A minibinder for the PqqA binding protein

The surface that this 91-residue minibinder covered on the PqqA binding protein from Betaproteobacteria consisted of a small β-sheet, its connecting loops and parts of the neighboring helices. All structures and binding outcomes described here were computed, not measured.

Target sequence: MTQKIELSDIYKIAPHHRFQWEEAQNCYVILFPEGMIKLNPSAGEILNLVDGKNSVENVVTLLKEKFKDAGDIEKDIISMFEFALNKAWISKE

Starting binder sequence: SQEDMFGPGVEGYYYVRAMNDKQFLQFIKLYIAPMIRDFKKELKIGDEKTVVRKFEQDYLLVKAFYEKNGMLKKAKMFEDVYNKNKSKLLQ

In silico complex, binder last:
């Protein structure tokens, strides 16, 4: 399903997926029945705010504040949501 | 600046099908740990039969995934880890 991300959408980590910090790997990971995915730091920062309560817009606002000198990161954040949704790592509330 | 910080999101994929027994055992312990923690917490405040059924359904979906994909040894290893932990919680 090709799905469009709306700024008002609220997402959570999908059922049977575990998003967590992995101390031995020094990174965020997603664990699911098919395996483990090591996330780069930016993907980890985005997904760490995906809690079933923050809207996509809230996530964009929070990360813009945290990374003020990164330029316009909204497009990249939305692309990450699209990627995660396509991979079924997240689901809409 | 930090432009590449928000590039593609994945550094690596570690698929269960490619794991040897030792790797898979480590993976399953990590995967199941939050489930067992939640199971223990819910048993303290909920009806035991209802809580057990909830976590059994989650377990069975994962086991069925391994069986359907021909990973019968991995399905058995997952079953053994799950049942051992469940037995400790319910005694």

In the starting model, the binder's strand paired with the target's backbone at M36 and K38, while its first two helices lay over target H16, R18 and L31 to G35. Each round changed the incumbent, the best design up to that point, and was judged against it.

Round 1 combined S1N, E11D and D58T. Set against the incumbent, the variant was about equal in predicted binding, so the starting design stayed. The binder's N-terminal residue had no steady target contact in either form. On the strand, the shorter D11 kept the backbone hydrogen bond to target K38 but no longer lay against L39. In the second helix, T58 rested on target H16 as the aspartate had.

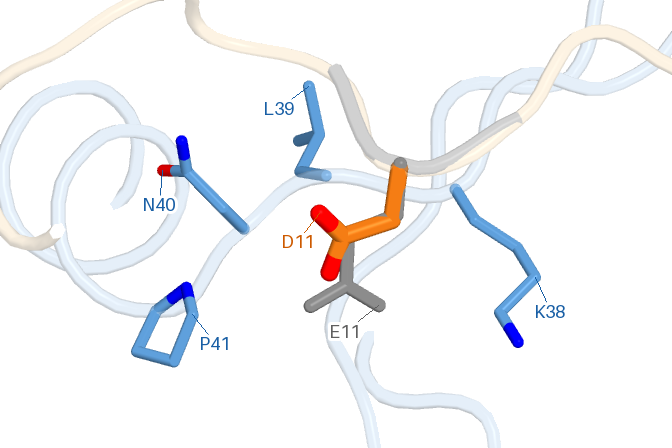
E11D is shown with the old side chain in gray, the new one in orange and target K38, L39, N40 and P41 in blue. Throughout, dashed lines are the polar contacts of just the one model drawn; only those that persist from model to model count as bonds in the text.

Carrying Y14M, Y31F and D58P in round 2, the binder was predicted to bind less well. It could not be placed reliably on the target. Strand residue Y14 had lain against target M36 and K38, and Y31, in the first helix, had hydrogen-bonded to the backbone of target H16. Losing that tyrosine's hydroxyl or putting proline in a helix might have hurt, but the effects could not be separated.

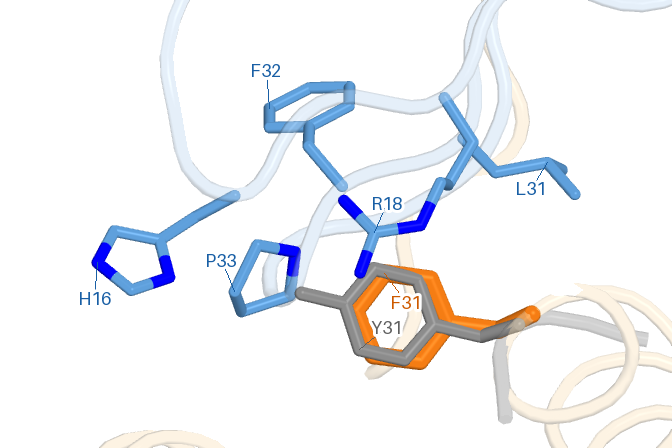
Y31F is shown with target H16, R18, L31, F32 and P33.

In round 3, D58T alone weakened the predicted association. The aspartate had rested on target H16, and the variant's placement was uncertain. An acidic side chain may suit the neighborhood of target H16 and R18, although the contacts did not explain why the same change was tolerated in round 1.

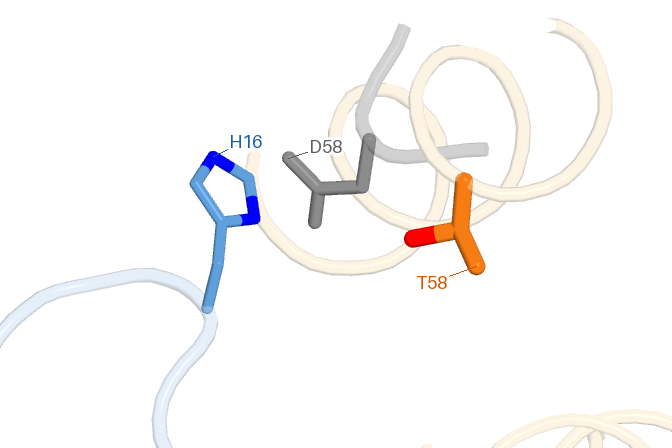
D58T is shown beside target H16, with the variant laid onto the earlier design's pose.

The L30Y variant of round 4 was inferior to the incumbent in computed binding. L30, in the first helix, had only grazed target Q20, E22 and L31. No dependable complex emerged with tyrosine, perhaps because a rigid ring fitted poorly at this margin.

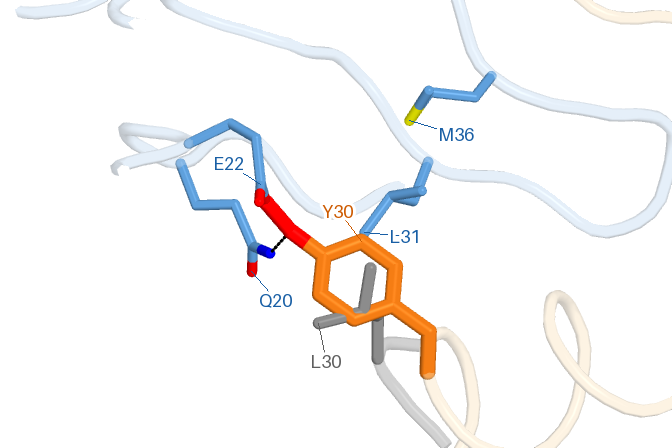
L30Y is shown with target Q20, E22, L31 and M36.

With Y31A in round 5, the binder's modelled binding was impaired. Besides its hydrogen bond, Y31 had nestled against target R18, L31, F32 and P33. Alanine offers neither ring nor hydroxyl, which probably explains why the variant had no well-defined position on the target.

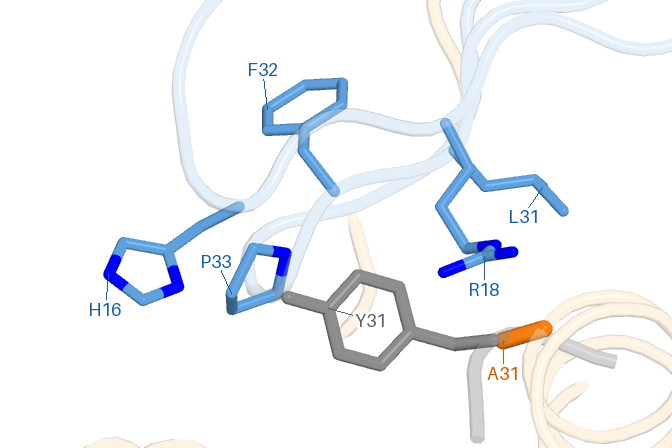
Y31A is shown with target H16, R18, L31, F32 and P33.

In round 6, M35R weakened the expected association. M35, in the first helix, had brushed target R18, so an arginine there may have met charge repulsion. The modelled complex was too uncertain to confirm this.

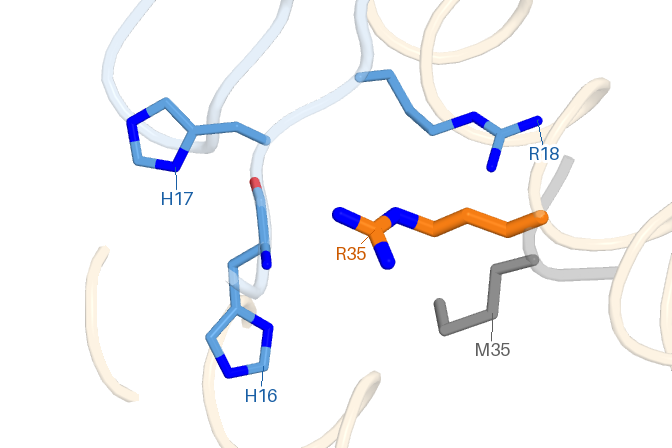
M35R is shown with target H16, H17 and R18.

Round 7 set Y31K against the incumbent, and its predicted binding was inferior. As with alanine, no reliable arrangement was found. Lysine's long, flexible chain apparently could not stand in for the ring that had met target L31, F32 and P33, and its charge may have been unwelcome near target R18. The starting design remained the incumbent.

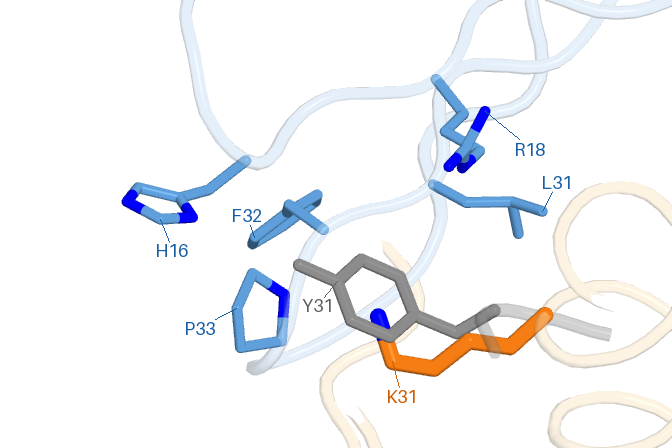
Y31K is shown with target H16, R18, L31, F32 and P33.

Carrying L61D in round 8, the binder was greatly improved in predicted binding and became the incumbent. The leucine, in the second helix, had scarcely reached target H16, whereas aspartate sat against it and formed a hydrogen bond. Nearby, binder D58 gained a hydrogen bond to target H16 and a salt bridge to R18, and binder V62 settled against the histidine too. A carboxylate probably suited this polar, basic patch much better than a hydrocarbon did.

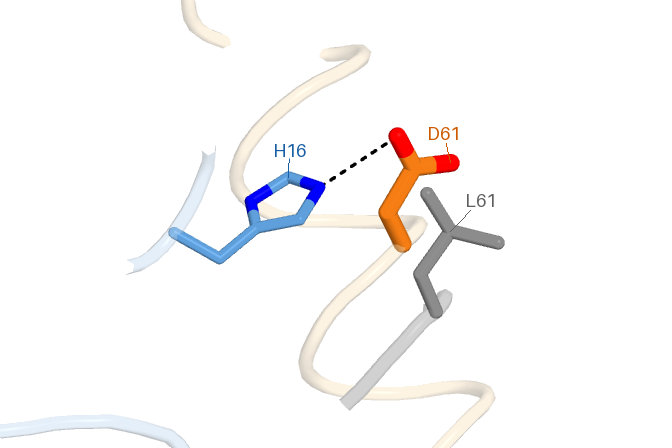
L61D is shown beside target H16.

In round 9, Y66M sharply weakened the computed association. Y66, in the second helix, had lain against target P33 and hydrogen-bonded to its backbone, while methionine made no lasting contact. Binder V16 gained contacts with target P33 and G35, but binder P34 left target R18 and binder D61 lost its hydrogen bond to target H16. The tyrosine thus seemed to help seat both helices.

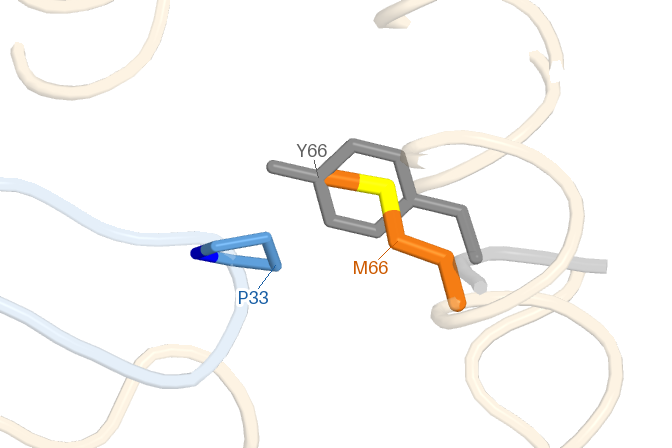
Y66M is shown beside target P33.

The F6Y variant of round 10 was superior in predicted binding and was carried forward. In the binder's N-terminal loop, F6 had made a backbone hydrogen bond to target S42 and lain against S42, I46, I73 and D76. Y6 instead just brushed target F83, and binder E11 lost its packing against target K38. The loop appeared to have shifted, but these contacts did not account for the gain.

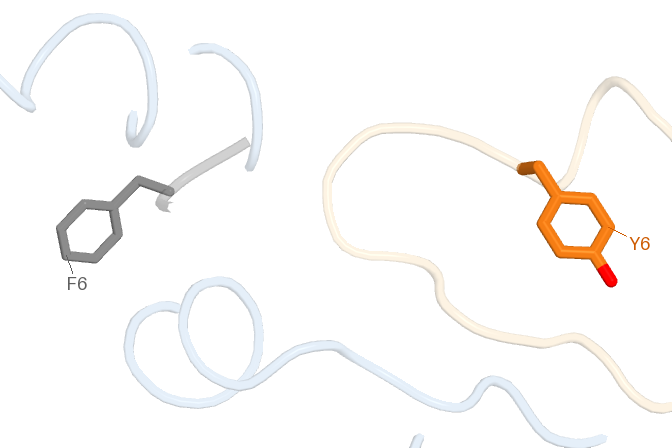
F6Y is shown with the old binder laid onto the new pose and no target residue close enough to draw.

With Y66E in round 11, the binder's modelled binding was severely impaired. Glutamate kept neither of the tyrosine's interactions with target P33, and binder Y31 and V62 also lost contacts, though binder E11 and L30 gained some. Like methionine, a charged glutamate has no ring to lay on a proline and no side-chain donor for a backbone carbonyl, a likely reason for both results.

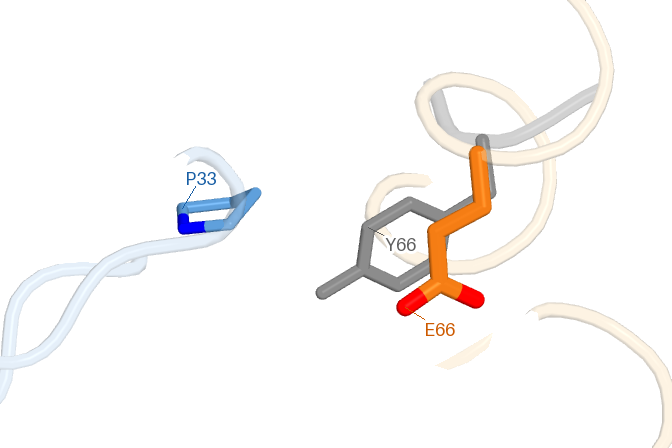
Y66E is shown beside target P33.

In round 12, D80E did not appreciably alter the predicted association and was not kept. Neither acid made steady contact with the target from this position in the third helix. The salt bridge between binder D58 and target R18 disappeared without evident cost, suggesting that it was dispensable in this design.

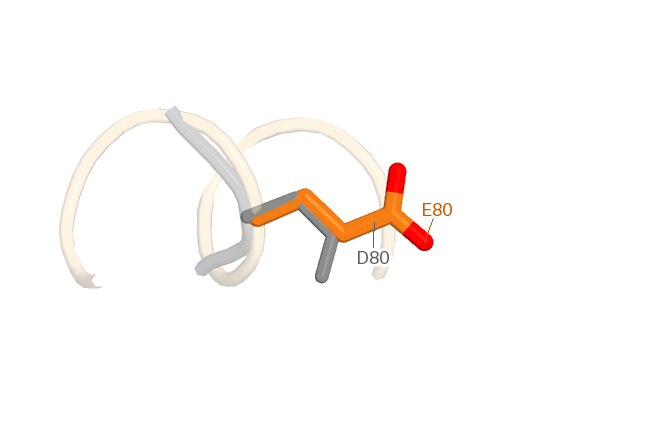
D80E is shown with no target residue close enough to draw.

Round 13 set Y66W against the incumbent, and the two were indistinguishable in computed binding. Tryptophan preserved both the packing against target P33 and the hydrogen bond to its backbone, although binder Y31 lost touch with that proline. Tyrosine was retained, but the result supported the idea that this site favors an aromatic ring bearing a hydrogen-bond donor.

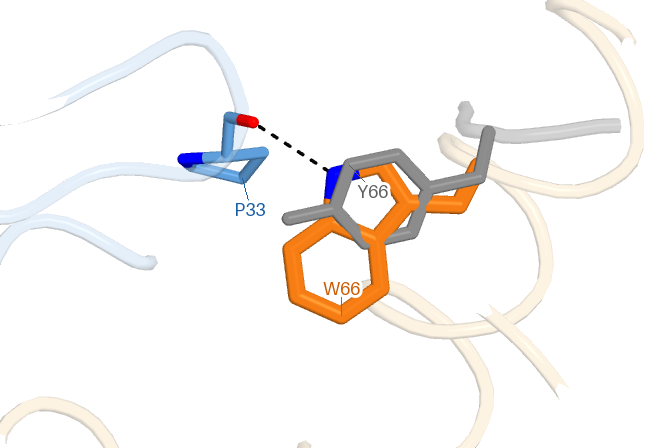
Y66W is shown beside target P33.

Carrying Y15S in round 14, the binder was predicted to bind better and became the incumbent. This strand position had lightly touched target E34 as tyrosine, and it grazed both E34 and G35 as serine. Binder E11 regained its packing against target K38, while binder Y13 lost contact with target G35. The smaller residue may have let the strand settle differently, since its own contacts explained little.

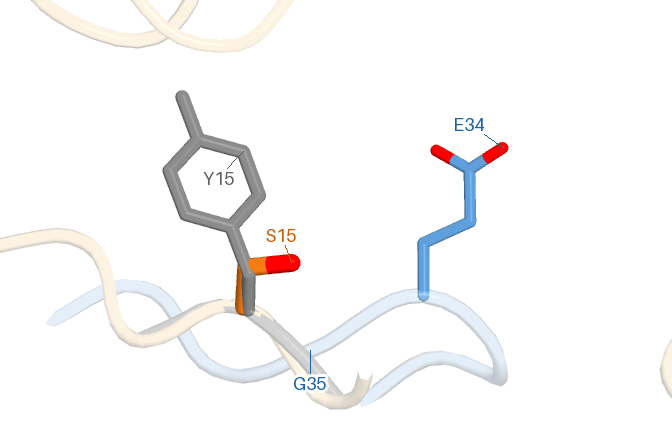
Y15S is shown with target E34 and G35.

In round 15, L30R left the expected association about where it was, and leucine stayed. Arginine skimmed target Q20, E22 and L31 as leucine had, and also M36, but formed no salt bridge with E22. Its flexibility may be why it was tolerated where tyrosine, in an earlier incumbent, was not.

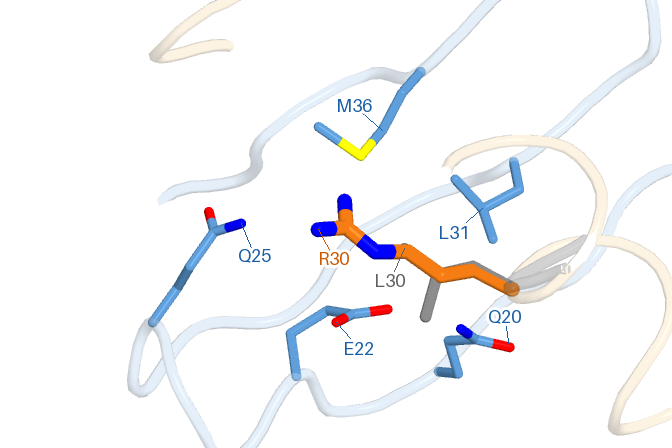
L30R is shown with target Q20, E22, Q25, L31 and M36.

Round 16 combined Y6E, P34A and M35S. The variant was superior in predicted binding, and all three changes were kept. In the loop, E6 only brushed target F83, as Y6 had. In the first helix, A34 kept the contact with target R18, and S35 hydrogen-bonded to that arginine, which methionine had hardly reached. Binder R37 gained hydrogen bonds to target Q20 and the backbone of F19, and binder Y14 gained contact with target K38. Meanwhile, binder Y31 left target P33 and binder D58 lost its hydrogen bond to target H16. Removing proline may have relaxed the helix while serine supplied a polar partner, but no single change could be credited.

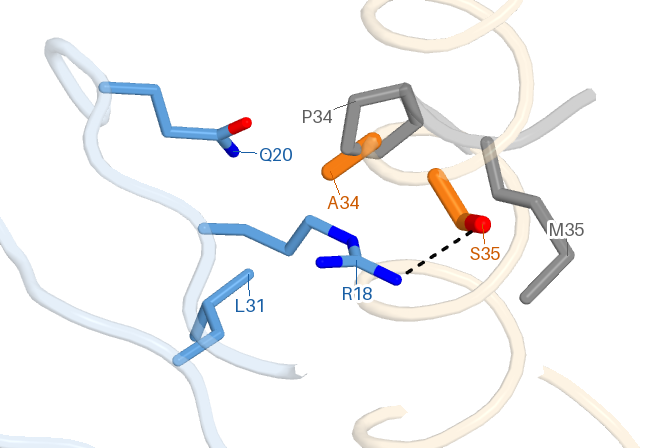
P34A and M35S are shown with target R18, Q20 and L31.

In round 17, Y14I made no clear difference to the modelled association and was not adopted. Isoleucine kept the backbone hydrogen bond and packing with target M36 but lost contact with K38, while binder Y13 regained contact with target G35. Backbone pairing probably mattered more here than the aromatic ring.

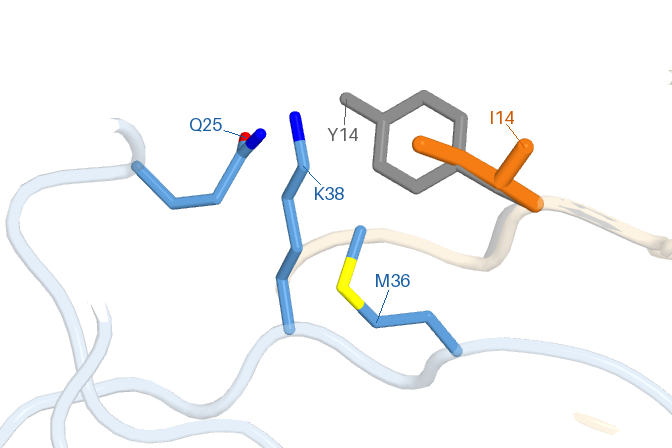
Y14I is shown with target Q25, M36 and K38.

The best design overall came from round 16. It differed from the start by F6E, Y15S, P34A, M35S and L61D, and its predicted binding was far better, with a confidently modelled interface.

Final binder sequence: SQEDMEGPGVEGYYSVRAMNDKQFLQFIKLYIAASIRDFKKELKIGDEKTVVRKFEQDYLDVKAFYEKNGMLKKAKMFEDVYNKNKSKLLQ

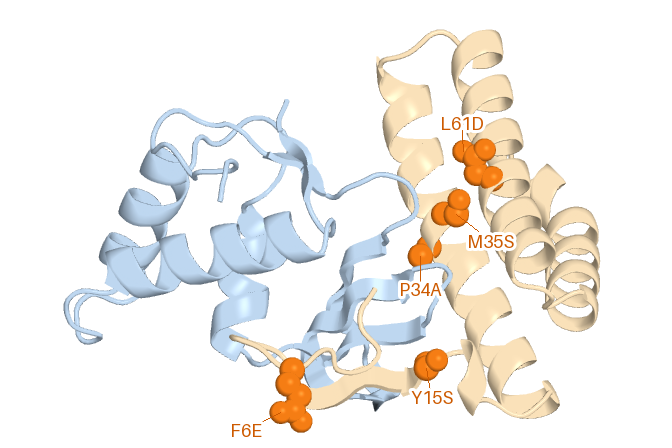
The whole final complex is shown with the target in pale blue, the binder in pale orange and the side chains that differ from the start as orange spheres.

Taken together, the predictions favored a binder whose backbone, from G9 to V16, paired with target N40, K38, M36 and E34, with binder V10 against the hydrophobic target residues I37, F83 and W89. They favored two aromatic anchors that also hydrogen-bonded to the target's backbone: tyrosine at binder position 31, and tyrosine or tryptophan at 66. Facing target H16 and R18, they preferred short acidic or polar side chains, most clearly aspartate at 61 and less certainly aspartate at 58, while alanine at 34 and serine at 35 were supported only in combination with glutamate at 6. Serine was preferred to tyrosine at 15. The choices to avoid, by the same predictions, were alanine or lysine at binder position 31, methionine or glutamate at 66, tyrosine at 30, and arginine at 35, next to target R18.